The target was a low molecular weight phosphotyrosine protein phosphatase from Actinacidiphila.

Target sequence: MSANGQAVRPRRILTVCKGGHCRAPFAAAVLAHRGGGAVETRAAAVERWHVGEGAHPNMIEIADRLGYDLTGHRGVQVGPDLLEWADVVLAMDTTVLESLRRLADTRNLQKLRLYLDGRDVPDPWKQAVAAFTACVATIESGAQAHLPTGQHHRSRSTSGS

Starting nanobody (VHH), numbered sequentially along the chain: QVQLQESGGGLVQAGGSLRLSCAASGRTSGINAMAWFRQTPGKEREFVAAIFLRNDFTLYADSVKGRLTISRGNAKNTVSLQMNVLKPDDTAVYYCAAWAAEGGNAYQYWGQGTQVTVSS

Modelled complex:
């Protein structure tokens, strides 16, 4: 049981979506929560639209109700430094994956994957509650595949302040 | 594979109430959310309400807030839609939906729908 104490460096997962304020931050939070100390996550965007901004207010509210804190998210645009930082890069859809392939050098190209196997995570753009429901339900359902083998979802109960 | 079966639709007078039910069967262990949508002829399917099964968090379309209530049913992976103060505009086919994990992927499943008709 103690043999795994030798793996001291968490797996670095970068999630990337188009705008960087809905899908990628939520996915990063889900993976960090479920992976605990085994993973370290960051979120980024292909587009510059929300650099410096927090996550979408609807996403923050829904995430909070599901037990994830997105209030610290600040948008960043994906670049070579983030691709180098990551062990694996998860594109939330095929269009994002194609953009990342154009940015990545040969070494980082092998890190790029879709978040879902052959499928896109739906973008909640301009759809109020329905799009966010589909997005968060889909991301939660897809998260386990990206966690290191042997890791289980661990829900941290909230302690009273 | 997940199968969804709706029940409880029918004809009701304006101002009346109706309760819809949806039961999920098959490979249900991966279901994390269930929802109701509705559709009138010639229009796109419209979101009504959703519930996340892990913690019973609910979401509603603005058009139904305060009149329609989604909740867990008595059986596992069953949800209900309590519909109060019904209006002719609520006439539609109501569809149950579920989101489920399968093999590291995520799938959305739909029921066959149940008709609700609200007469004046």
């Amino acid at each position: 049981m103690s043999a795994n104490g030798q793996a001291v460096r968490p797996r670095r997962i970068l999630t990337v979506c188009k705008g960087g304020h809905c899908r990628a931050p939520f996915a990063a939070a889900v993976l960090a929560h479920r992976g605990g100390g085994a993973v370290e996550t960051r979120a980024a965007a292909v587009e510059r639209w929300h650099v410096g901004e927090g996550a979408h207010p609807n996403m923050i509210e829904i995430a909070d109700r599901l037990g994830y804190d997105l209030t610290g998210h600040r948008g960043v645009q994906v670049g070579p430094d983030l691709l180098e930082w990551a062990d694996v890069v998860l594109a939330m859809d095929t269009t994002v994956l194609e953009s990342l392939r154009r940015l990545a050098d040969t070494r980082n190209l092998q890190k790029l994957r879709l978040y879902l196997d052959g499928r896109d995570v739906p973008d909640p753009w301009k759809q109020a509650v329905a799009a966010f429901t589909a997005c968060v339900a889909t991301i939660e359902s897809g998260a386990q595949a990206h966690l290191p083998t042997g890791q289980h979802h661990r829900s941290r109960s909230t302690s009273g302040s | 594979q997940v199968q969804l079966q709706e029940s409880g639709g029918g004809l009701v007078q304006a101002g009346g109430s109706l309760r819809l039910s949806c039961a999920a069967s098959g490979r249900t262990s991966g279901i994390n959310a269930m929802a109701w949508f509705r559709q009138t002829p010639g229009k796109e399917r419209e979101f009504v309400a959703a519930i996340f099964l892990r913690n019973d968090f609910t979401l509603y379309a603005d058009s139904v807030k305060g009149r329609l209530t989604i909740s867990r049913g008595n059986a596992k992976n069953t949800v209900s839609l309590q519909m109060n103060v019904l209006k002719p505009d609520d006439t539609a086919v109501y569809y149950c939906a579920a989101w489920a994990a399968e093999g590291g992927n995520a799938y959305q499943y739909w029921g066959q729908g149940t008709q609700v008709t609200v007469s004046s």

All structures and effects on binding described here were computed, and none was tested by experiment.

The first variant changed the binder's Asn105 to Lys, in CDR3, and on this prediction binding would be weaker than in the starting design. Asn105 had rested against Asp117, in a target loop, and hydrogen-bonded to its backbone. Lysine kept the packing and traded that bond for a salt bridge, while the binder's Tyr107 lost its hold on target Arg119. The new charge pair apparently did not repay these losses, and the starting design remained the reference.

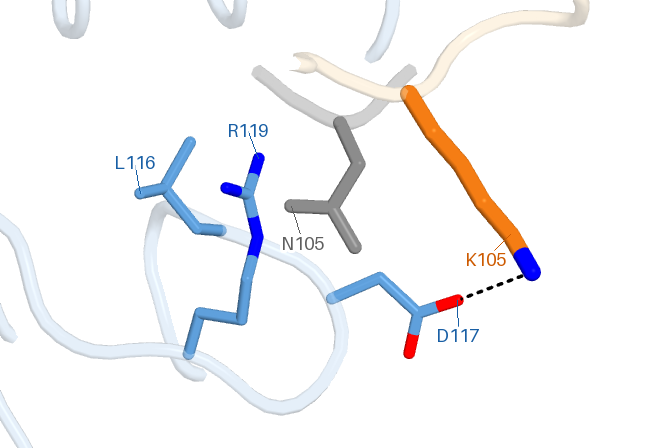
Asn105 to Lys near target Leu116, Asp117 and Arg119, with the old side chain in gray, the new one in orange and target residues in blue. Here and below, any dashes link polar atoms that lie close in one sampled model; a bond that most other predictions lack is treated as absent in the text.

The form carrying Gly30 to Arg and Asn32 to Leu, both in CDR1, was predicted to grip the target far less tightly. Gly30 had made no lasting contact, but Asn32 had hydrogen-bonded to target Ser141 and the backbone of Ala137. The variant could not be placed reliably on the target. Leucine's side chain cannot form such bonds, which offered a plausible cause, although the arginine may have contributed.

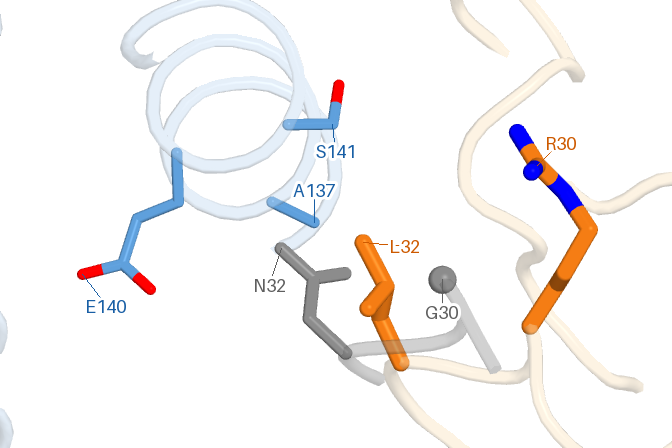
Gly30 to Arg and Asn32 to Leu, with target Ala137, Glu140 and Ser141.

Combining Ala33 to Pro in CDR1 with Ala100 to Val in CDR3 brought a loss of predicted affinity. Proline grazed target Ala137 as alanine had, while valine gave up a faint contact with Ser141. The binder shifted, bringing its Phe37 against target Ala130 and its Trp99 and Gly104 to Thr138. In exchange, Asn32 lost its hydrogen bonds and Phe52 left target Ala137. The new contacts seemed a poor replacement for the old, though neither substitution could be singled out.

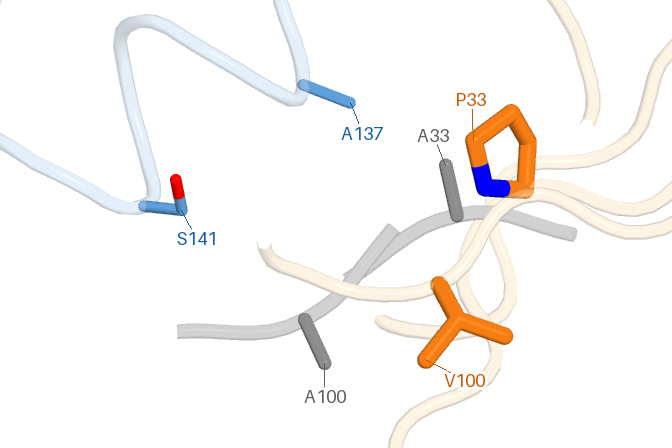
Ala33 to Pro and Ala100 to Val, with target Ala137 and Ser141.

Introduced together, Phe57 to Met in CDR2 and Ala106 to Thr in CDR3 severely compromised the modeled affinity. Phe57 had covered Ile62, Arg65 and Leu66 on a target helix. Ala106 had fitted against target Thr138 and Ser141, with its backbone hydrogen-bonded to Arg119. No dependable binding geometry emerged for the variant. Flexible methionine may have been a poor stand-in for a flat ring, or branched threonine may have crowded a snug site.

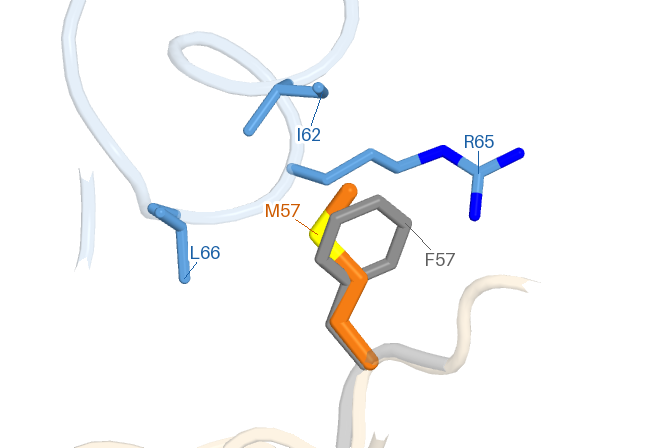
Phe57 to Met, laid onto the earlier design's pose, with target Ile62, Arg65 and Leu66.

Following Asn105 to Lys together with Tyr107 to Lys, the binder's computed affinity increased over that of the reference. Lys105 again formed a salt bridge with target Asp117 in place of the backbone hydrogen bond, and Lys107 only brushed Arg119, on which tyrosine had packed. Since Lys105 alone had fared worse, the substitution at 107 made the difference in this background. The contacts did not show why, and a lysine near an arginine offers no obvious attraction. Both substitutions were carried forward in the new reference.

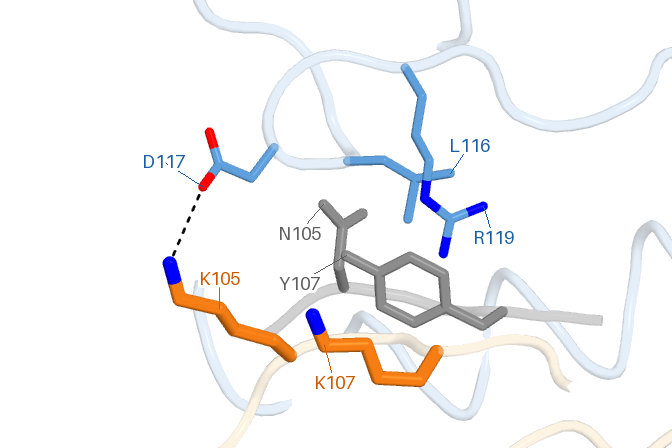
Asn105 to Lys and Tyr107 to Lys, with target Leu116, Asp117 and Arg119.

Changing Phe52 to Leu in CDR2 would, by the prediction, make binding much weaker. The phenyl ring had bridged two helical stretches of the target, touching Leu66 on one and Thr133, Val136 and Ala137 on the other. With leucine, the complex had no trustworthy arrangement. Because this substitution was made alone, it suggested that hydrophobic character was not enough here and that the breadth of the ring mattered.

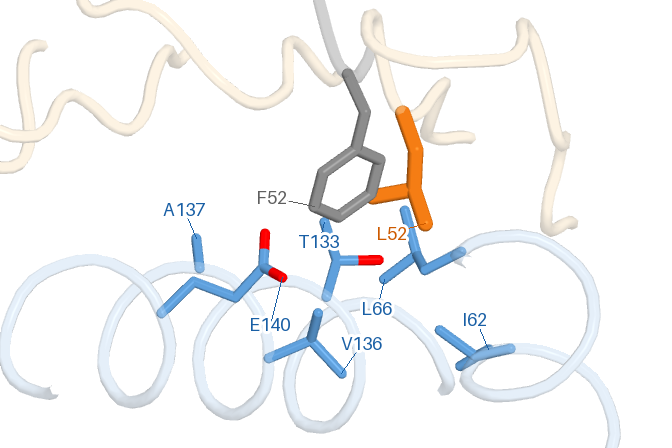
Phe52 to Leu, with target Ile62, Leu66, Thr133, Val136, Ala137 and Glu140.

The Ile31 to Tyr form was expected to hold the target about as tightly as the reference. Neither side chain at this CDR1 position made steady contact with the target, so the larger ring and its hydroxyl evidently found no partner. The substitution was not kept.

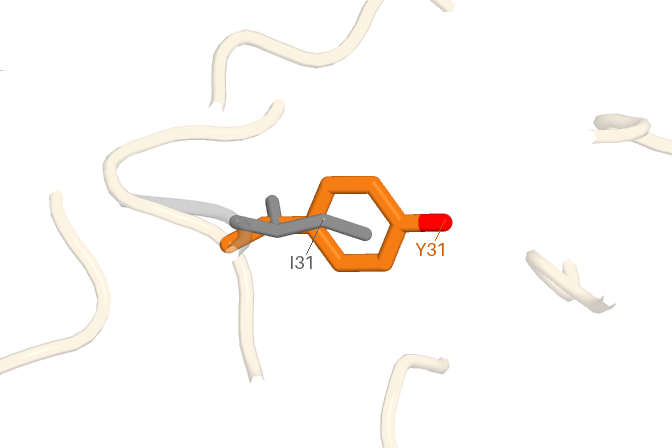
Ile31 to Tyr, with no target residue close enough to be drawn.

The variant Trp99 to Tyr, in CDR3, showed a drop in predicted affinity. Tryptophan had lain across Thr133, Ala134 and Ala137 of a target helix, whereas tyrosine reached only the alanines. Such small side chains leave a shallow helical face open to a broad ring, and the indole probably covered it more fully.

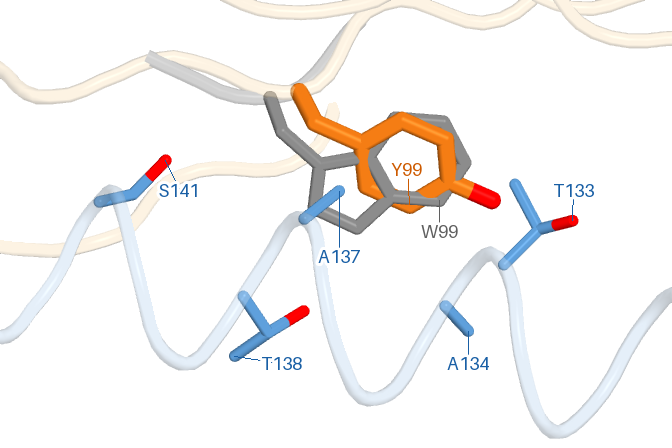
Trp99 to Tyr, with target Thr133, Ala134, Ala137, Thr138 and Ser141.

Placed in CDR3, Gln108 to Asp left the computed affinity roughly conserved. Glutamine had made no persistent contact, and aspartate gained a salt bridge with target Arg119. An exposed ion pair often returns little more than the cost of stripping water from its charges, which may explain why it added nothing evident. The reference kept Gln108.

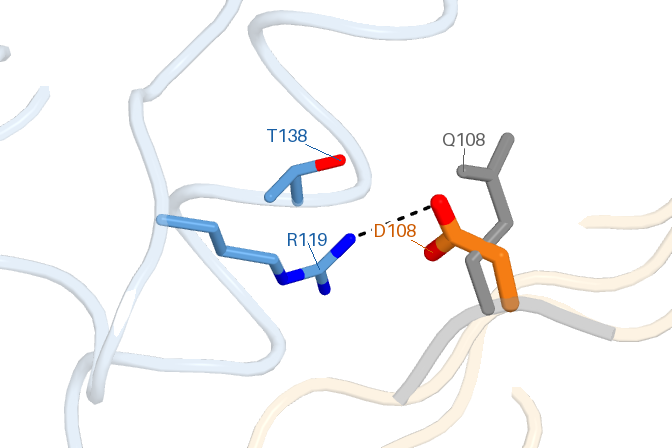
Gln108 to Asp, with target Arg119 and Thr138.

After Ala33 to Pro and Ala106 to Tyr, modeled affinity decreased sharply. In the reference, Ala33 had just reached target Ala137, while Ala106 packed on Ser141 and bonded through its backbone to Arg119. The variant found no convincing position on the target. Proline at 33 had earlier allowed a shifted complex, whereas both variants that enlarged residue 106 lost a reliable fit. This hinted at limited room around Ala106, although it was never changed alone.

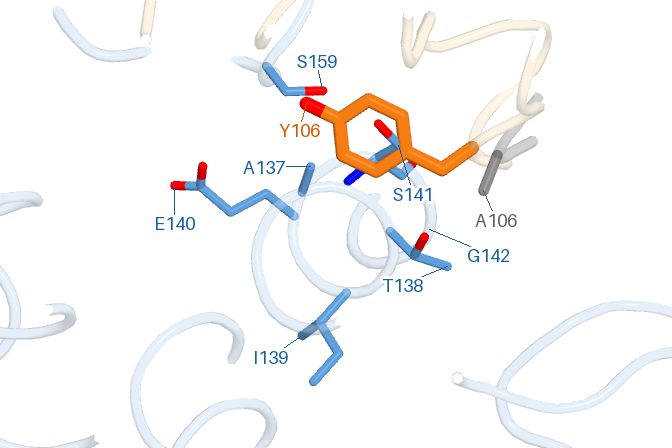
Ala106 to Tyr, laid onto the earlier design's pose, with target Ala137, Thr138, Ile139, Glu140, Ser141, Gly142 and Ser159.

With Ile31 to Val, the prediction was that binding would be essentially no different. Valine, like isoleucine and tyrosine before it, did not engage the target, consistent with a position outside the interface. Ile31 stayed.

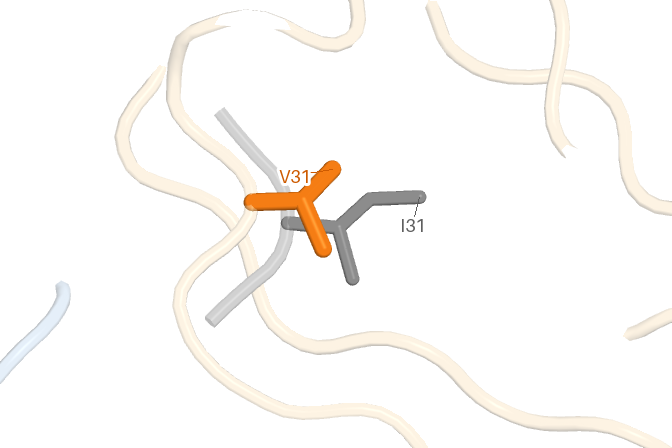
Ile31 to Val, with no target residue near enough to be shown.

The form bearing Ala100 to Val and Lys107 to Tyr gripped the target less tightly in the model. Old and new side chains alike made only glancing contact, with target Ser141 from position 100 and Arg119 from position 107, so the contacts left the decline unexplained. It agreed with the earlier poor showing of Tyr107 alongside Lys105, but Val100 had also appeared in a lower-ranked variant, and either could have been responsible.

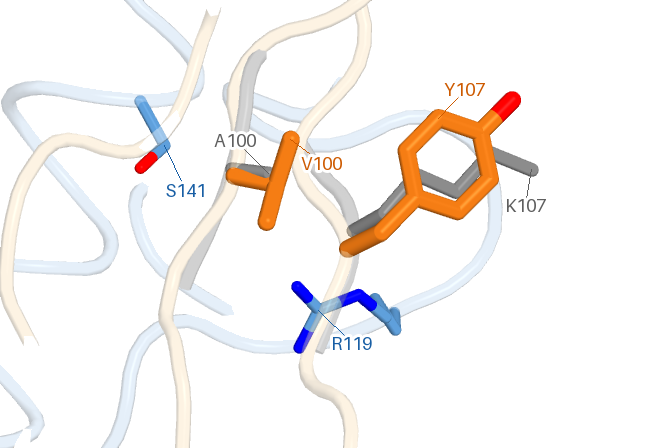
Ala100 to Val and Lys107 to Tyr, with target Arg119 and Ser141.

The variant Gly30 to Tyr was near parity with the reference in predicted affinity and was not retained. Neither residue settled against the target. Tolerance of a bulky side chain here made Asn32 to Leu the likelier cause of the earlier CDR1 setback, though arginine at 30 was never tried by itself.

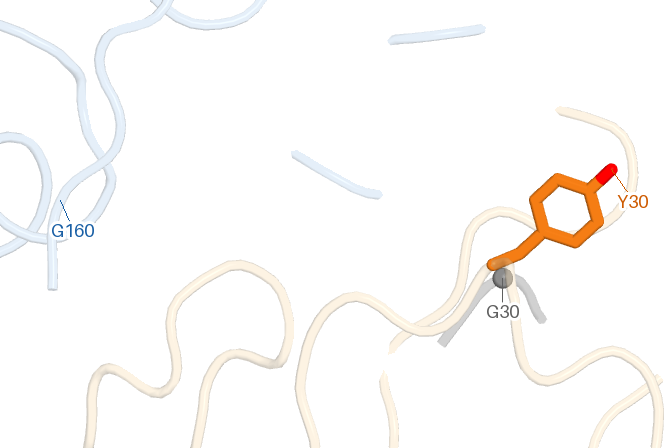
Gly30 to Tyr, with target Gly160.

Introduced into CDR1, Ser29 to Gly gave an estimated affinity that was about unchanged. Serine had no stable contact to lose and glycine gained none, so this part of the loop appeared to contribute little to recognition. The reference stood.

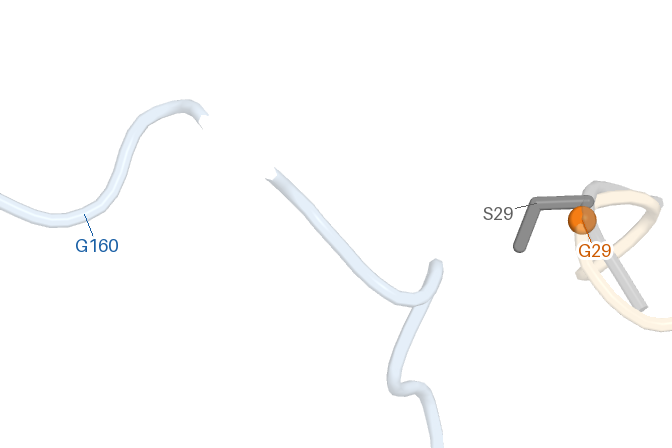
Ser29 to Gly, with target Gly160.

Relative to the reference, predicted affinity rose following Leu59 to Val in CDR2. Leucine had by then been packing on target Ile62 and Thr133. Valine packed instead on Val129, the residue leucine had touched in the starting design. The shorter side chain may have fitted this hydrophobic spot more comfortably, although the contacts alone did not establish that. The substitution was kept.

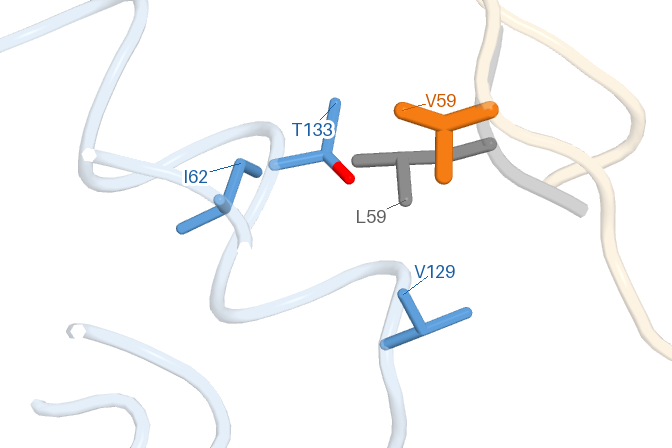
Leu59 to Val, with target Ile62, Val129 and Thr133.

The best design thus combined Leu59 to Val, Asn105 to Lys and Tyr107 to Lys. It ranked far above the starting design in predicted binding, with moderate confidence in the modeled interface.

Final sequence: QVQLQESGGGLVQAGGSLRLSCAASGRTSGINAMAWFRQTPGKEREFVAAIFLRNDFTVYADSVKGRLTISRGNAKNTVSLQMNVLKPDDTAVYYCAAWAAEGGKAKQYWGQGTQVTVSS

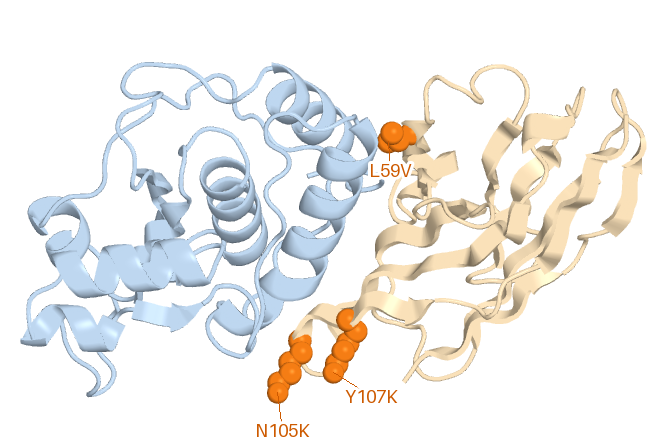
The whole final complex, with the target in pale blue, the binder in pale orange and the side chains that differ from the start as orange spheres.

The predictions favored broad aromatic side chains over the target's helices. The binder's Phe52 spanned target Leu66, Thr133, Val136 and Ala137, and its Trp99 covered Ala134, Ala137 and Thr138, hydrogen-bonding to the last. Smaller replacements fared worse at both positions. Phe57, on target Ile62, Arg65 and Leu66, also looked worth preserving, on less direct evidence. Framework Phe47 rested on target Ala130 and Thr133, and a compact valine was preferred at binder position 59, against target Val129.

Polar contacts surrounded this core. The binder's Asn32 bonded to the backbone of target Ala137. Its Arg54 paired with target Glu140 and bonded to Tyr68 and the Leu66 backbone, while its Asn55 bonded to the backbone of target Arg65, though neither was varied. In CDR3, Ala101 and Ala106 lay against target Ser141, and the backbones of Gly104 and Ala106 bonded to target Ala145 and Arg119, respectively. Lys105, facing target Asp117, was favored only in the company of Lys107.

The models gave reason to avoid shrinking the central rings and, more tentatively, to avoid a nonpolar residue at binder position 32, proline at 33, valine at 100 or added bulk at 106. Positions 29 to 31 offered no predicted gain, and a new salt bridge to the target was not by itself enough to improve a design.